# Nanobody variants against the ATP synthase F subunit

Our target was the ATP synthase F subunit from Actinomycetes.

Target sequence: MPGTIAAIGELALLDGFRLAGVVIFTGSTDEEIRRAWTALPPDTAIVILTPRSARALEPALTDPLSPMTVVLPA

Starting nanobody, numbered sequentially rather than by an antibody scheme: EVQLVESGGGLVQPGRSLTLSCAASGSTFSGYNLGWYRQAPGKQRELVAAINDGFTGYADSVKGRFTISRDNAKNSIYLQMNSLRPEDTALYYCARWEPWSSEEMYWGQGTQVTVSS

Predicted starting complex, target first:
Amino acid sequence: MPGTIAAIGELALLDGFRLAGVVIFTGSTDEEIRRAWTALPPDTAIVILTPRSARALEPALTDPLSPMTVVLPA
Amino acid sequence: EVQLVESGGGLVQPGRSLTLSCAASGSTFSGYNLGWYRQAPGKQRELVAAINDGFTGYADSVKGRFTISRDNAKNSIYLQMNSLRPEDTALYYCARWEPWSSEEMYWGQGTQVTVSS
């Protein structure tokens, strides 16, 4: 069933994409990005990540209980 | 046990503003994620805005019009809704979830917002 689709990353990069239907969390440092990750609700189905966010979250992305992720092009 | 109580809903004309409030009892908001969901007739409940100590997130459809905020002294969160549109009509729910919890969400009873001429 549909769940939340979230995006995490730098505002400047996320603004360059049309992300209709997405809940947007902005962050520009590793700490901000990790805090955004912990803010995701349990009904999150997909997380869209900037390349910076994907690097910052790398250990969490290997957890099989993590939501599905998609990394935006650089 | 935590209880969440929403207030501030009502009938307003398009273009006007409302502020929703959610007060918690039974525990503090510290360390939890909090947010507002809404459910329009015939639609699924959707996340509108979320807040955790210093971070906020917004649905694309409300970004720039809605602002979530938190008052720790009053153990409350708020949703300032500006430039309201008929499509914002919904039952608005306050919700709380833990950063690591897999499934448990706590919900309020909801407060109705109706945007109509």

Every structure here was predicted, and every effect came from comparing computed interfaces, not from measurement.

## CDR2 and its neighbours

Our first candidate combined three nanobody mutations: Thr56 to Met, Gly57 to Ile and Ser102 to Phe. Relative to the starting design, they greatly weakened the predicted association. Gly57 had only grazed a target strand, whereas Ile57 pressed against the target's Phe25, Arg35, Ala36 and Ala39. Met56 found no stable partner, and Phe102 met the target's Pro42 and Asp43.

The nanobody shifted, and its Tyr37 lost a hydrogen bond to the target's Asp43. Perhaps bulk at position 57 displaced it, although we could not separate the three mutations. The start remained the running best.

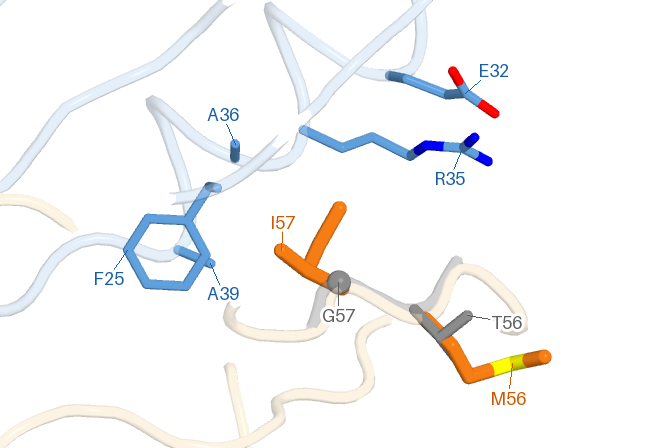
Gly57 to Ile and Thr56 to Met, with the old binder laid onto the new pose, old side chains in gray, new ones in orange, and target Phe25, Glu32, Arg35, Ala36 and Ala39 in blue. These views use one predicted model apiece and draw its polar contacts as dashes; the text counts only contacts that most of the models share.

When we introduced Asn52 to Gly, what we saw was steady predicted binding. The asparagine had only brushed the target's Arg35, Thr38 and Ala39, and glycine made no lasting contact. The binder's Asn33 and Trp97 each lost a hydrogen bond, while its Phe55 gained contact with target Ala39. The side chain seemed dispensable, but we stayed with the start.

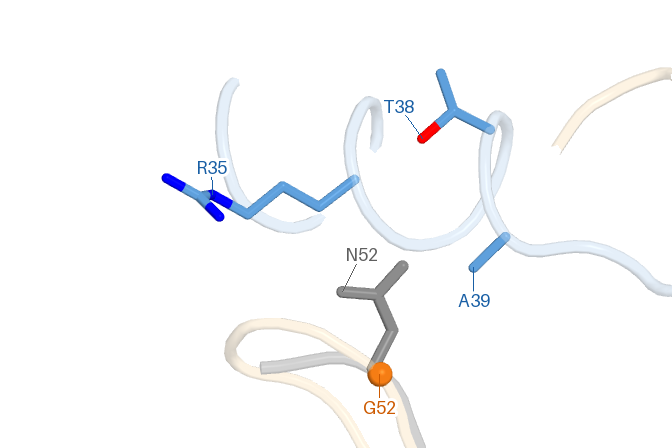
Asn52 to Gly beside target Arg35, Thr38 and Ala39.

The candidate with Asn33 to Tyr, Gly57 to Gln and Ala59 to Asp showed much poorer predicted binding. Asn33, in CDR1, had hydrogen-bonded to the backbone of target Thr38 and rested against Ala39, while the other two positions lay lightly along the target strand around Val23. This variant could not be placed reliably, so we had no new contacts to read. Crowding was plausible, since all three residues grew, and we kept none of them.

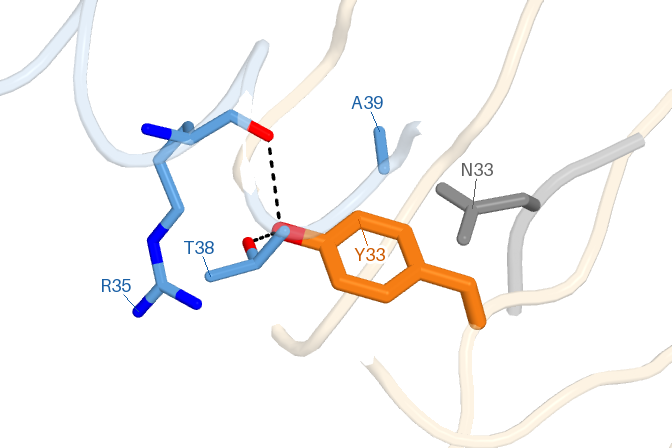
Asn33 to Tyr beside target Arg35, Thr38 and Ala39.

## CDR3 and the target loop around Pro42

The model said that Trp97 to Met severely weakened the interface. Tryptophan had lain against the target's Leu40, Pro41 and Pro42 and hydrogen-bonded to the backbone of Ala39 and Leu40. With methionine, the docking became uncertain. Methionine is hydrophobic too, but it offers neither a flat ring for prolines to rest on nor a side-chain hydrogen-bond donor, which may explain the loss. Trp97 stayed.

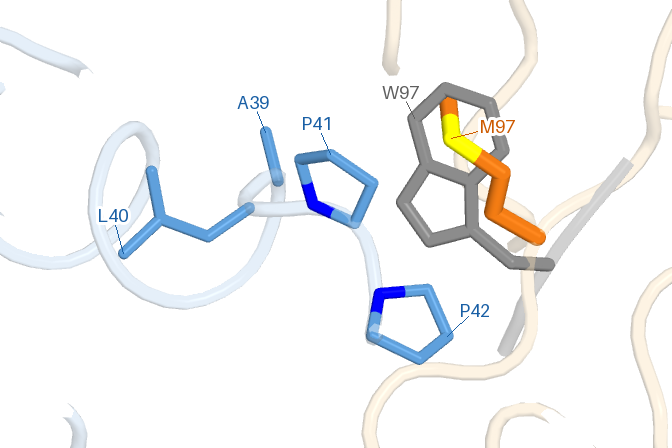
Trp97 to Met, laid onto the earlier design's pose, with target Ala39, Leu40, Pro41 and Pro42.

Relative to the running best, Glu103 to Gly strengthened the predicted association. Both residues merely skimmed target Pro42, and the binder's Trp100 actually lost contact with target Thr38, so the contacts did not explain the gain. Removing a negative charge or loosening CDR3 might have helped. This candidate became the running best.

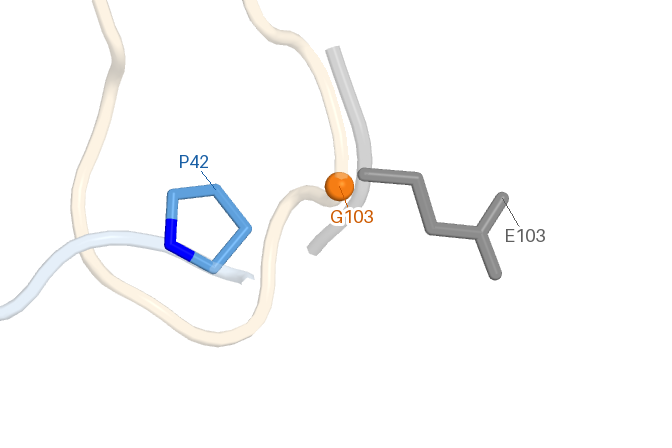
Glu103 to Gly beside target Pro42.

When we introduced Asn52 to Phe, Glu104 to Pro and Met105 to Phe together, modelled binding became far looser. In the running best, the backbone of Asn52 had hydrogen-bonded to target Arg35, and Met105 had leaned on target Pro42, which Glu104 just reached. No trustworthy arrangement emerged for the variant. Either aromatic ring might have crowded the site, or proline might have distorted CDR3. We set all three aside.

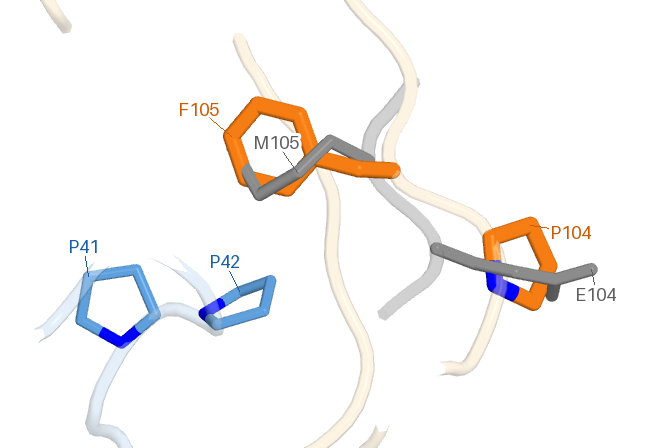
Met105 to Phe and Glu104 to Pro beside target Pro41 and Pro42.

## The target helix and the loop beyond it

The Phe55 to Val variant showed better predicted binding. In the running best, phenylalanine had spread across the target's Phe25, Thr26, Glu32, Arg35 and Ala36. Valine kept to Glu32, Arg35 and Ala36, and the binder's Asn52 gained a hydrogen bond to the backbone of target Arg35. A compact side chain may have let CDR2 settle more comfortably against the helix, even while touching less of the target. We carried Val55 forward alongside Gly103.

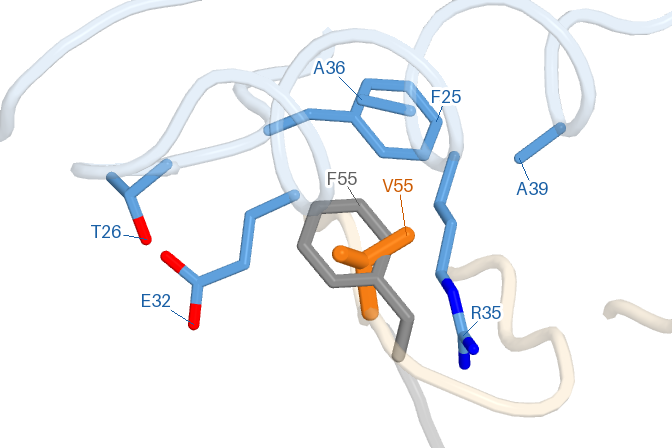
Phe55 to Val among target Phe25, Thr26, Glu32, Arg35, Ala36 and Ala39.

According to the model, Pro99 to Ser left the interface about as strong as before. Proline had glanced off target Thr38, and serine added faint contacts with target Leu40 and Pro42. Next door, the binder's Trp100 gained both packing and a backbone hydrogen bond with Leu40. The cost of a more flexible loop may have offset these additions, and we retained Pro99.

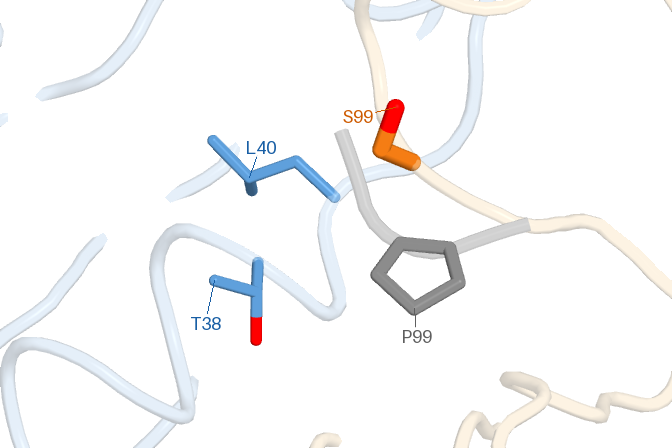
Pro99 to Ser beside target Thr38 and Leu40.

Compared with the running best, Met105 to Gly weakened the computed association. Methionine had covered part of target Pro42, and glycine had no side chain to do so. A new contact between the binder's Asn52 and target Ala39 did not make up the difference. This suggested that nonpolar cover for that proline mattered, and Met105 stayed.

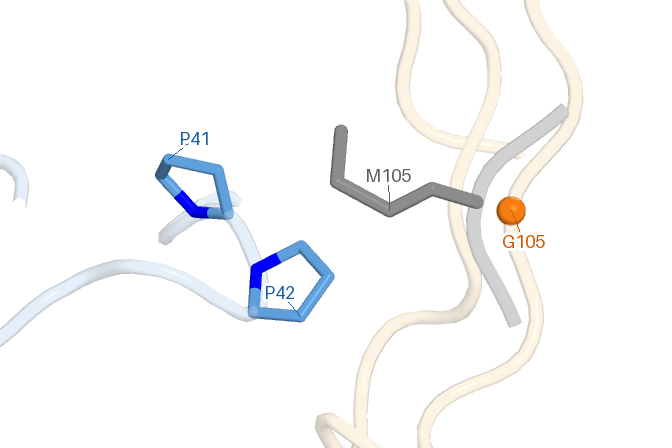
Met105 to Gly beside target Pro41 and Pro42.

## The target strand and the proline pair

When we introduced Phe29 to Ile, Asn52 to Gly and Ala59 to Val, we saw tighter predicted binding. Position 29 had no persistent target contact in either form. Gly52 gave up the hydrogen bond to target Arg35 and only brushed Ala39. Where Ala59 had scarcely reached the target strand, valine sat against its Val23 and the nearby Gly21. The binder's Gln44 also lost contact with target Met1.

The added hydrophobic packing was an attractive explanation, but Ala59 to Val was never tested alone. All three mutations entered the running best together.

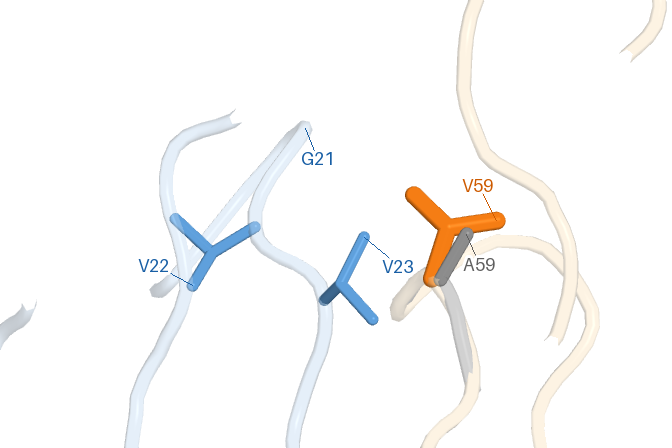
Ala59 to Val beside target Gly21, Val22 and Val23.

The model said that Trp97 to Leu weakened the interface drastically. Tryptophan had still held the target stretch from Ala39 to Pro42 through hydrogen bonds and packing, and with leucine no dependable binding geometry was found. A branched aliphatic residue had now fared as poorly as flexible methionine, suggesting that hydrophobicity alone was not enough here. We kept the tryptophan.

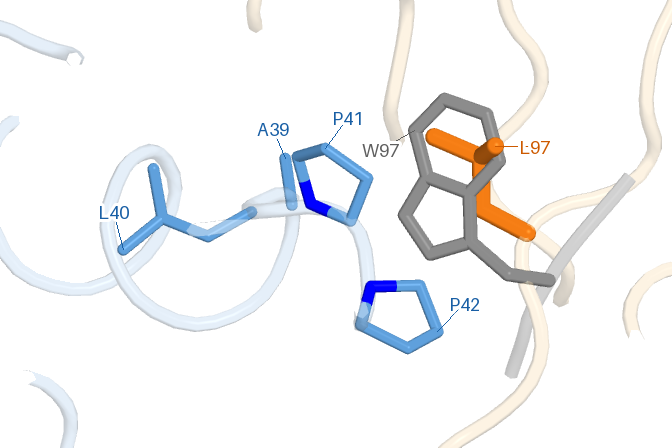
Trp97 to Leu, laid onto the earlier design's pose, with target Ala39, Leu40, Pro41 and Pro42.

The Val59 to Ile variant showed essentially unchanged predicted binding. Isoleucine met the target's Gly21 and Val23 just as valine had, while the binder's Trp100 lost contact with target Trp37. The extra carbon apparently found nothing more to grip, so Val59 remained.

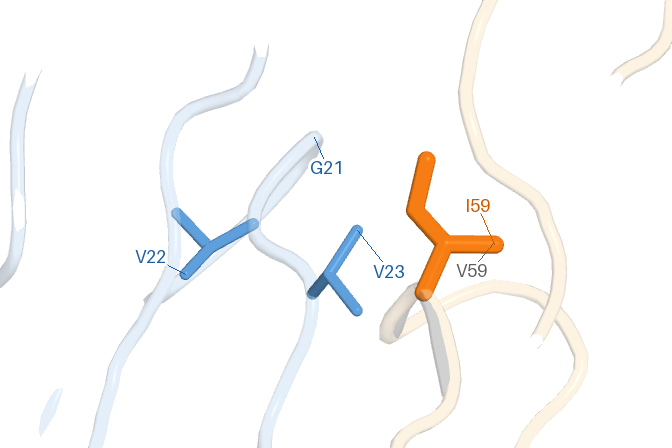
Val59 to Ile beside target Gly21, Val22 and Val23.

## CDR2 between strand and helix

Relative to the running best, the combination of Thr56 to Ile, Gly57 to Ser and Pro99 to Gln weakened the predicted association. Positions 56 and 99 touched the target only lightly, before and after. Ser57, unlike glycine, bore directly on target Phe25, and the binder's Ala50 lost its contact with that ring. The binder's Asn33 also lost its hydrogen bond to target Thr38, although its Val55 and Trp100 gained contacts.

Every candidate that replaced Gly57 had fared worse, hinting at a tight space, but each had carried other mutations too. The running best stood.

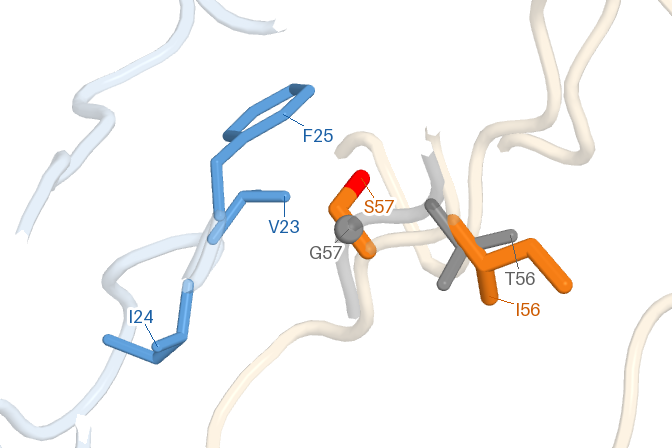
Gly57 to Ser and Thr56 to Ile along target Val23, Ile24 and Phe25.

When we introduced Val55 to Ile, modelled binding held steady. Both side chains rested on Arg35 and Ala36 of the target helix. There seemed to be room for a slightly larger aliphatic group but no reward for it, and we kept valine.

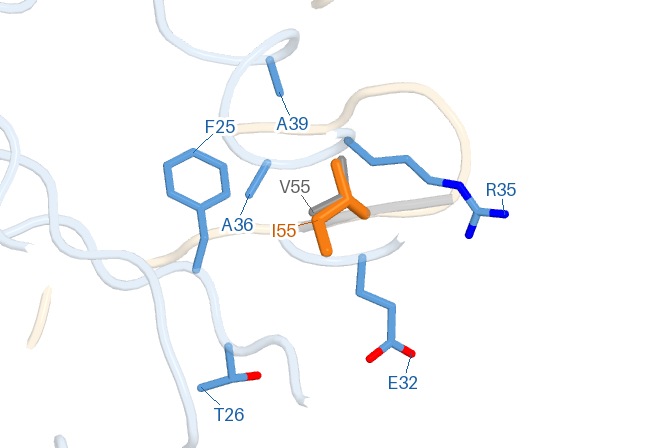
Val55 to Ile among target Phe25, Thr26, Glu32, Arg35, Ala36 and Ala39.

The Val55 to Ala variant showed about the same predicted binding as the running best. Even alanine reached the target's Arg35 and Ala36. With alanine, valine and isoleucine all comparable, the earlier gain at this position probably owed more to removing phenylalanine than to any special fit of valine. Val55 stayed.

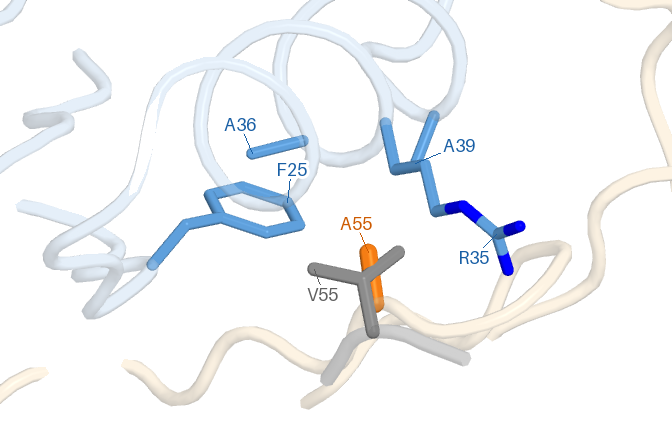
Val55 to Ala among target Phe25, Arg35, Ala36 and Ala39.

The model said that Thr56 to Ile, Val59 to Ile and Ser102 to Ile together left the strength of the interface intact. Position 56 still skimmed the target strand, Ile59 kept target Gly21 and Val23, and position 102 lost its faint touch on target Pro42. The binder's Val55 reached target Phe25 and its Ser101 hydrogen-bonded to the backbone of target Leu40, with no net benefit.

We did not adopt this candidate. Its tolerance of Ile56, however, made that residue a less likely cause of the loss seen when it accompanied Ser57 and Gln99.

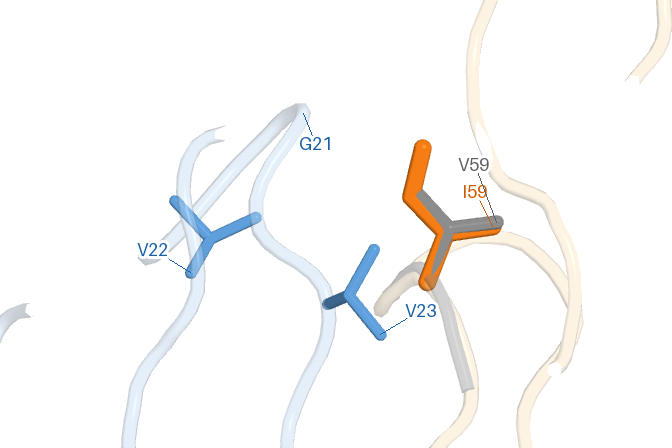
Val59 to Ile with target Gly21, Val22 and Val23.

## The whole interface

The best design overall carried Phe29 to Ile, Asn52 to Gly, Phe55 to Val, Ala59 to Val and Glu103 to Gly. It ranked far above the start, and its interface was predicted with confidence.

Final sequence: EVQLVESGGGLVQPGRSLTLSCAASGSTISGYNLGWYRQAPGKQRELVAAIGDGVTGYVDSVKGRFTISRDNAKNSIYLQMNSLRPEDTALYYCARWEPWSSGEMYWGQGTQVTVSS

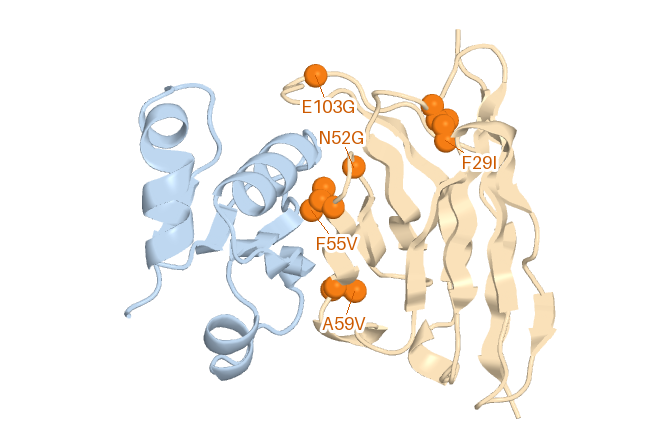
The whole final complex, with the target in pale blue, the binder in pale orange and side chains that differ from the start as orange spheres.

So what did this target want from a binder? Most clearly, the predictions favored tryptophan at binder position 97, where it could cover the target's Leu40, Pro41 and Pro42 while hydrogen-bonding to the backbone. They also favored Met105 over glycine as nonpolar cover for target Pro42.

Along the target strand, the favored design paired backbones, binder Tyr58 with target Ile24 and binder Asp60 with target Val22. Around that pairing, the predictions favored valine or isoleucine at 59, a small or medium aliphatic residue at 55, and probably glycine at 57. The binder's Leu47 and Ala50 supplied further packing, its Asn33 and Tyr37 hydrogen-bonded to target Thr38 and Asp43, and its Lys63 formed a salt bridge with target Asp15, although none of these was tested alone. At binder position 103, glycine was preferred to glutamate.

The choices to avoid, by these predictions, were methionine or leucine at 97, phenylalanine at 55, a missing side chain at 105 and, more tentatively, any added bulk at 57. They favored a close, uncrowded fit over simply adding contacts.